Client: How does a binder grip the face of a beta sheet where greasy side chains lie among charged and polar ones? My target is a DUF2218 domain-containing protein from Corynebacterium, and my binder is a nanobody.

Target: MYGVSMSETVTSTARVRLSSPGRCGKRLAAHFAQTIDATWDSDGSKGLFKFPDATCDVIGTDGVLMFSVEGPRDGVEEAERQVATRLIHIANEDDVVVEWLRGGETVARFSRDSA

Starting nanobody: EVQLLESGGGLVQPGGSLRLSCAASGFTFSEANMSWVRQAPGKGPEWVSGILGVFDLTYYADSVKGRFTISRDNSKNTLYLQMNSLRAEDTAVYYCARKRSLILFFTTNFDYRGQGTLVTVSS

Backbone model:
Amino acid sequence: MYGVSMSETVTSTARVRLSSPGRCGKRLAAHFAQTIDATWDSDGSKGLFKFPDATCDVIGTDGVLMFSVEGPRDGVEEAERQVATRLIHIANEDDVVVEWLRGGETVARFSRDSA
Amino acid sequence: EVQLLESGGGLVQPGGSLRLSCAASGFTFSEANMSWVRQAPGKGPEWVSGILGVFDLTYYADSVKGRFTISRDNSKNTLYLQMNSLRAEDTAVYYCARKRSLILFFTTNFDYRGQGTLVTVSS
Repeated sequence: MYGVSMSETVTSTARVRLSSPGRCGKRLAAHFAQTIDATWDSDGSKGLFKFPDATCDVIGTDGVLMFSVEGPRDGVEEAERQVATRLIHIANEDDVVVEWLRGGETVARFSRDSA
Repeated sequence: EVQLLESGGGLVQPGGSLRLSCAASGFTFSEANMSWVRQAPGKGPEWVSGILGVFDLTYYADSVKGRFTISRDNSKNTLYLQMNSLRAEDTAVYYCARKRSLILFFTTNFDYRGQGTLVTVSS
């Protein structure tokens, strides 16, 4: 009943090393676009996923996808889970870990064994 | 009450060096995404370099890669741009900018910008 927006906005970030970050970003966006407004700009290596109660910014750099999820805490926590578990599936690499940070501290961690 | 104040600009000969500083206040500097944007006379703005604060990662436009170095001192809330091997085309007003979001990091967009410091490269 009380899974509604919190009194303040939180931001979680993750940096994920991947063998093909552009491919993963594009496929993440394609997956989420089935249910939400989600886009990927291959030229700029960036994406934006608009979850119901959180917004996820994504950029790809040399060997890395970086994420920033912002919104009410419950919405951010749900987006963290959805992004991480799908990324781990898409990447299909044994050593991929998605570690979400808030204020420099780990708040969630996902891997193939825990997804 | 976010404040950004650039300094260190001036007149320099081609091949010379300058170090720009940006004193910041009113936000958590170590977590901020910050960039340098420049605007040459009569031209549109150009993204030069940036730091992703939480990740402590630095990036450069191709036009300055290898010549410019962005850095910061979190204890002094100060962003720096070391500019070496300066060329006439580096002449511009240089702005320190804070970025609202990750996807706007590589753009000239900003939520706060300083008043700028002029760099003139001329023989």

Consultant: It has to cover nonpolar surface without cutting polar groups off from water or other partners. The structures and effects I describe come from computation, so they are plausible predictions that no measurement has checked. Numbering runs sequentially along each chain, with no antibody scheme.

Client: The starting nanobody has no reliable pose, so its CDR2 residue L57 has no contacts to go by. What happens to binding if we go with L57S?

Consultant: It is predicted to improve, and this variant becomes the running best. A pose emerges in which S57 just grazes target R15. Serine contributes so little contact that the benefit may come from removing leucine's bulk.

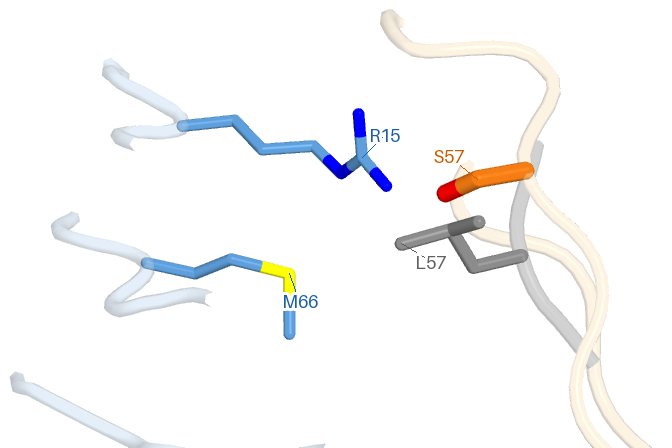
L57S near target R15 and M66, with the old side chain in gray, the new one in orange and target residues in blue. Here and below, any dashes link polar atoms that lie close in one sampled model; the text follows the consensus of the predictions, so the two can differ.

Client: In CDR3, F106 rests on target I59 and T61. Suppose F106N were introduced. What would happen to binding?

Consultant: It would probably weaken sharply, so F106 stays. The variant has no dependable pose. A small polar amide is presumably a poor replacement for a ring covering the target's nonpolar I59.

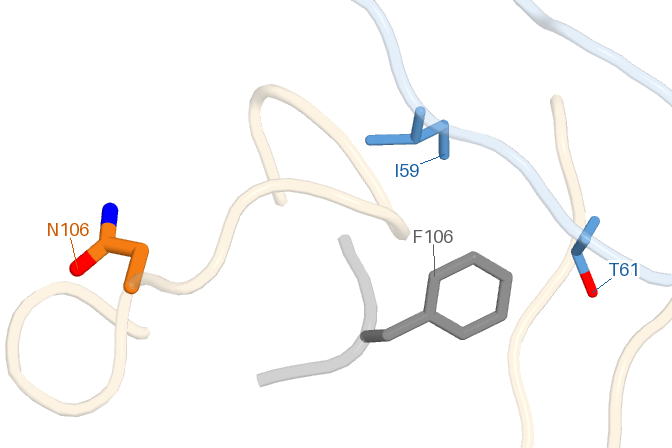
F106N laid onto the earlier design's pose, beside target I59 and T61.

Client: L102, also in CDR3, lies against target D57, I59, M66, F67 and S68. What does L102D do to binding?

Consultant: Decline, and the predicted drop is large. No convincing placement remains. Aspartate would bring a charge onto a largely nonpolar patch, next to the target's own negative D57, which is probably costly on both counts.

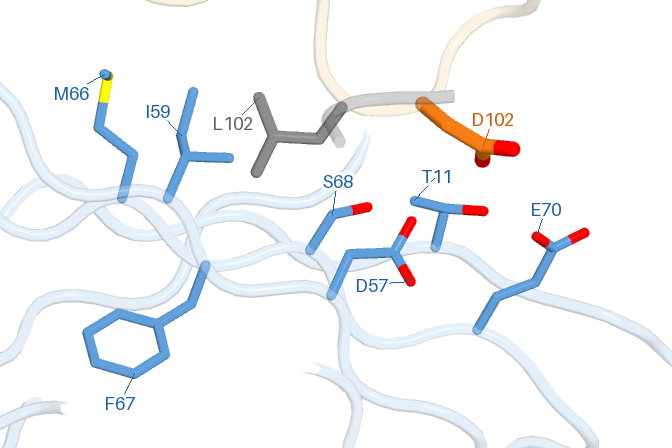
L102D superimposed on the earlier pose, with target residues including D57, I59, M66 and E70.

Client: What if we go with L102I, on that same patch?

Consultant: Modelled binding gets much weaker, again without a trustworthy pose, and we keep L102. Isoleucine matches leucine in size and greasiness but branches closer to the backbone, which suggests that shape matters here too.

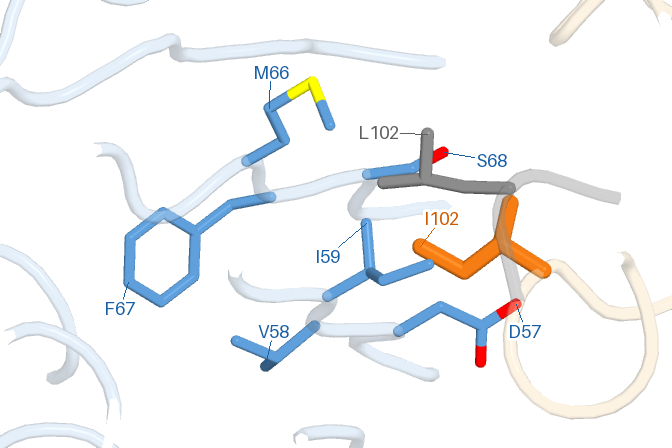
L102I among target D57, I59, M66, F67 and S68.

Client: Suppose F106Y were introduced, changing the ring that meets target I59 and T61. What would happen?

Consultant: Binding would likely be far weaker, and the variant cannot be placed with confidence. Tyrosine adds only a hydroxyl. Taken with asparagine, it suggests that this spot tolerates polar groups poorly, though the extra length could also matter.

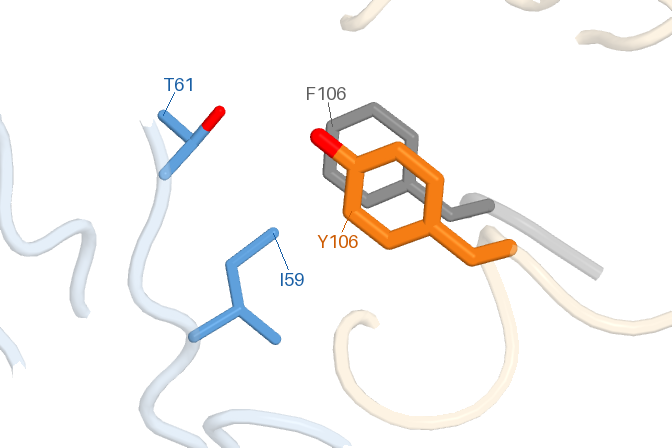
F106Y next to target I59 and T61.

Client: The binder's I103, in CDR3, touches target D57 and I59. Describe the binding consequence of I103Y.

Consultant: Improvement, by prediction, so Y103 joins S57 in the running best. The tyrosine lies across target K46, G47 and L48 while still meeting D57. Glycine has no side chain, so target G47 may leave a shallow space that suits a flat ring.

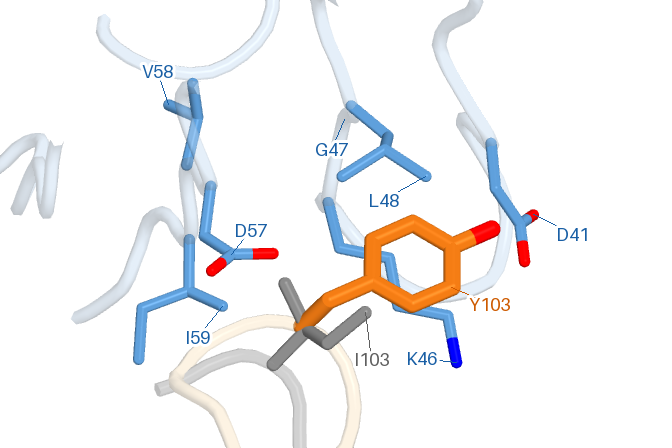
I103Y with target K46, G47, L48, D57 and I59.

Client: In CDR2, L52 sits against target M66. What happens to binding with L52I?

Consultant: It is expected to improve, and I52 is carried forward with S57 and Y103. Its partner is still target M66, so the contacts alone don't explain the gain. The different branching may fit the methionine better or steady the binder's loop.

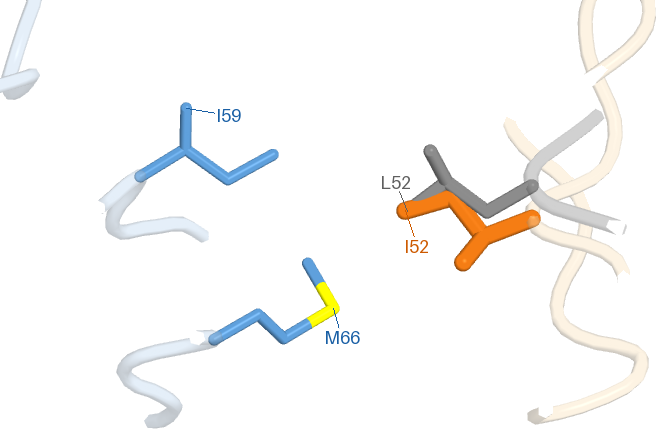
L52I beside target I59 and M66.

Client: Suppose Y103D replaced the ring spanning target K46, G47, L48 and D57. How would binding respond?

Consultant: It would probably fall steeply, and no reliable pose is found. Target K46 might seem to invite an acid, but target D57 would tend to repel one, and aspartate cannot cover the surface that the ring does.

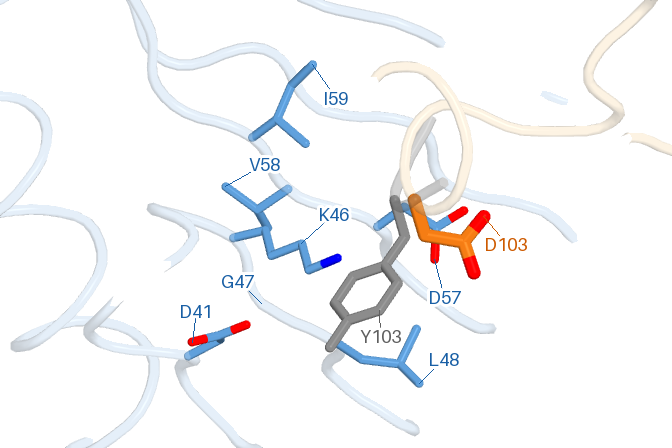
Y103D laid onto the earlier pose, near target D41, K46, L48 and D57.

Client: And a verdict on Y103N, which puts a neutral group in place of that same ring?

Consultant: Decline, a large one in the prediction, with the placement again uncertain. Charge therefore seems not to be the whole problem with aspartate. Both mutations give up a broad packing surface.

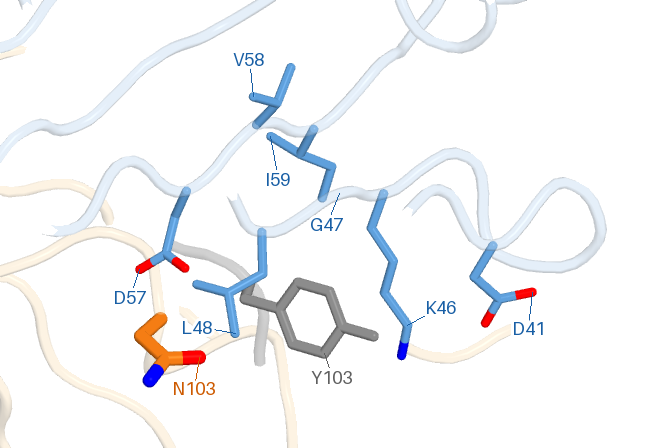
Y103N with target K46, G47, L48 and D57.

Client: The binder's I52 contacts target M66. What happens if we go with I52F?

Consultant: Predicted binding gets much weaker. F52 still meets target M66, and contacts appear elsewhere: binder F55 reaches target L101, binder S57 hydrogen-bonds to target R15, and binder L102 touches target D57. Those gains don't account for the result. Perhaps the bulky ring shifts the interface into a poorer overall fit.

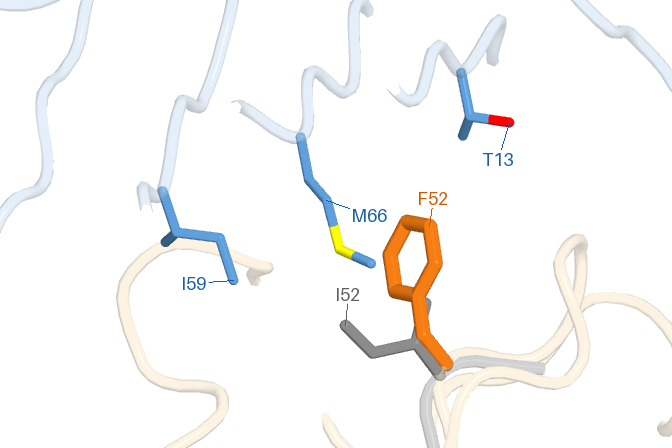
I52F near target T13, I59 and M66.

Client: The binder's S57 only brushes target R15. Suppose S57Y were introduced. What would binding do?

Consultant: It would probably weaken, so serine stays. Y57 hydrogen-bonds to target R15 and packs against both R15 and M66, which leaves the loss unexplained by contacts. Since leucine also fares worse than serine, I infer that this position prefers something small.

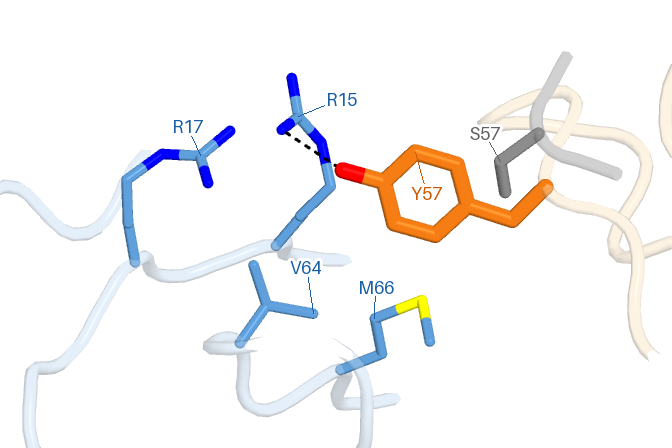
S57Y among target R15, R17, V64 and M66.

Client: In the running best, L102 nestles against target I59, M66, F67 and S68. Sum up L102W.

Consultant: Decline, predicted to be severe. W102 keeps those partners, adds target T13 and D57, and makes a backbone hydrogen bond to D57. Binder Y103 gains a backbone hydrogen bond to target K46 but leaves target D57, and binder I52 loses target M66. The large indole seems to make room for itself at its neighbors' expense.

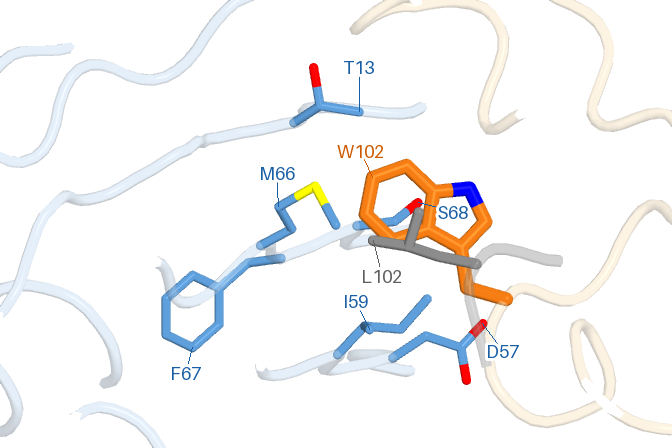
L102W with target T13, D57, I59, M66, F67 and S68.

Client: Back to the tyrosine on target K46, G47, L48 and D57. What happens with Y103S?

Consultant: Computed binding gets far weaker. S103 retains only target D57, and binder S101 gains a hydrogen bond to that same residue. The new bond apparently cannot repay the lost packing on the target's K46 to L48 stretch.

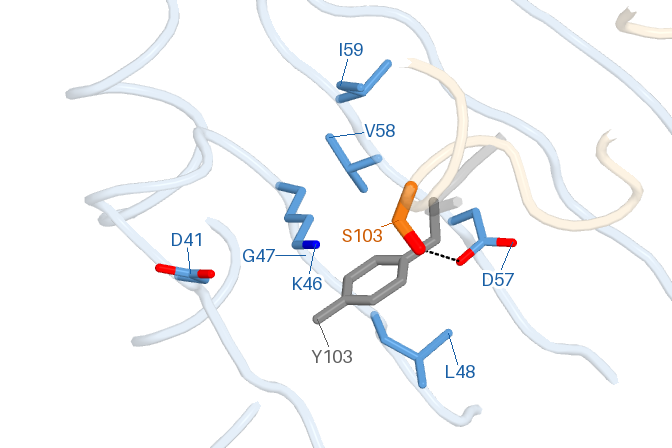
Y103S beside target K46, G47, L48 and D57.

Client: Suppose I52M were introduced where the isoleucine meets target M66. What would follow?

Consultant: Binding would likely weaken a great deal. M52 still touches target M66, but binder Y59 comes away from target T61. With leucine and phenylalanine also behind isoleucine, a compact side chain branched near the backbone may hold this region in place best.

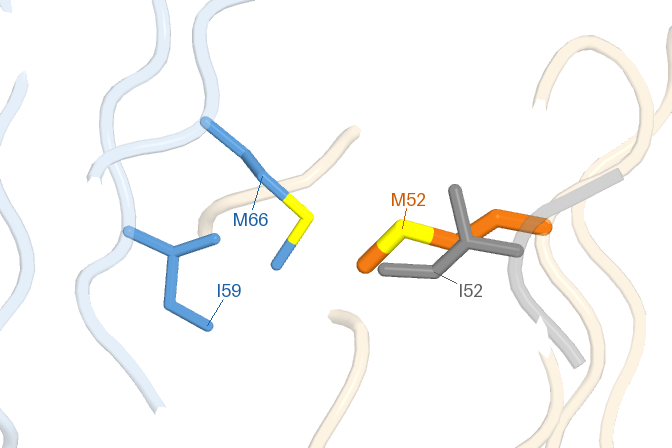
I52M next to target I59 and M66.

Client: Y103I swaps the ring on target K46, G47, L48 and D57 for the original residue, now alongside binder I52. Your one word?

Consultant: Decline, according to the prediction. I103 reaches target K46, D57 and I59 but misses G47 and L48. The loss is milder than with the small polar residues, plausibly because some nonpolar packing survives.

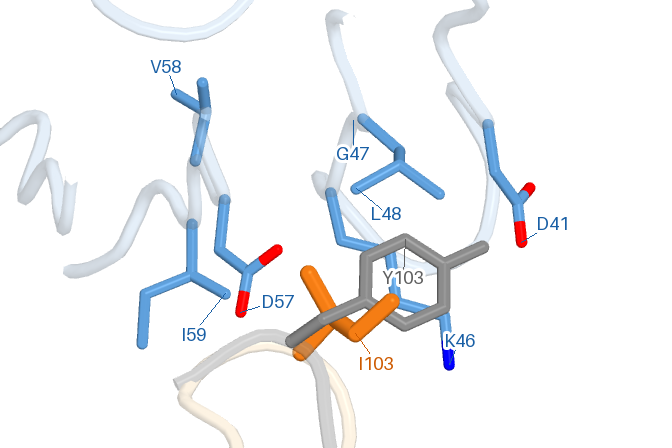
Y103I among target K46, G47, L48, D57 and I59.

Client: What happens if we change that same tyrosine with Y103F?

Consultant: Binding is predicted to get weaker, so Y103 remains. Phenylalanine touches the same target residues, K46, G47, L48 and D57, so the contacts offer no explanation. The hydroxyl seems to help, perhaps by suiting the charged surroundings, but I can't assign it a specific hydrogen bond.

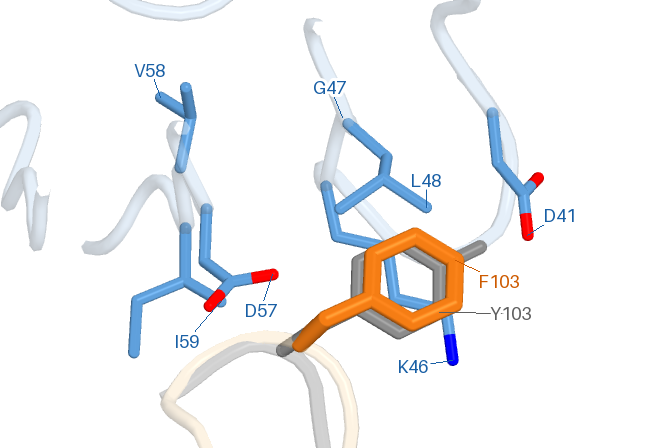
Y103F with target D41, K46, G47, L48 and D57.

Client: Suppose L102R replaced the leucine on target I59, M66, F67 and S68. What would happen to binding?

Consultant: It would probably weaken greatly, with no credible pose left. Although target D57 is close enough to suggest a salt bridge, a long, charged side chain likely fits poorly on the nonpolar surface that leucine covers.

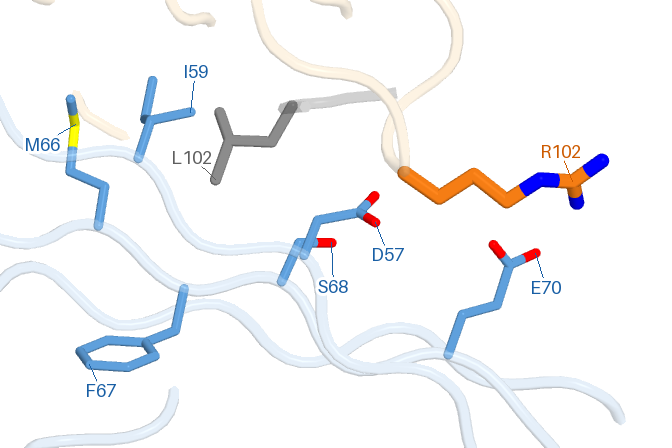
L102R overlaid on the earlier pose, near target D57, I59, M66 and E70.

Client: Which design comes out best overall?

Consultant: The one carrying L52I, L57S and I103Y. It is predicted to bind far better than the start, with moderate confidence in the modelled interface.

Its sequence: EVQLLESGGGLVQPGGSLRLSCAASGFTFSEANMSWVRQAPGKGPEWVSGIIGVFDSTYYADSVKGRFTISRDNSKNTLYLQMNSLRAEDTAVYYCARKRSLYLFFTTNFDYRGQGTLVTVSS

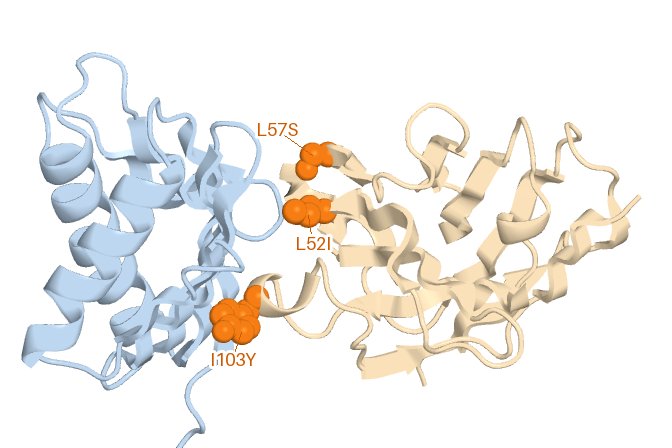
The whole final complex, with the target in pale blue, the binder in pale orange and the side chains from L52I, L57S and I103Y as orange spheres.

Client: So what does this target want from a binder?

Consultant: The predictions favor closely fitted nonpolar side chains around target I59 and M66. In CDR3, that means leucine at 102, against target I59, M66, F67 and S68, and phenylalanine at 106, on target I59. Binder position 103 does best with tyrosine over target K46, G47, L48 and D57, where both ring and hydroxyl appear to count.

In CDR2, they favor isoleucine at 52, against target M66, and a small serine at 57. Binder F55 covers target T13, A14, R15 and M66, and binder Y59 rests on target T61, though no variant tests either position.

They argue against charge at binder position 102, small polar residues at 103, polar groups at 106, and extra bulk at 52, 57 or 102. Even swapping leucine for isoleucine needs care, since it is predicted to help at 52 and hurt badly at 102. On this sheet, the predictions favor a side chain whose shape fits over one that merely adds contacts.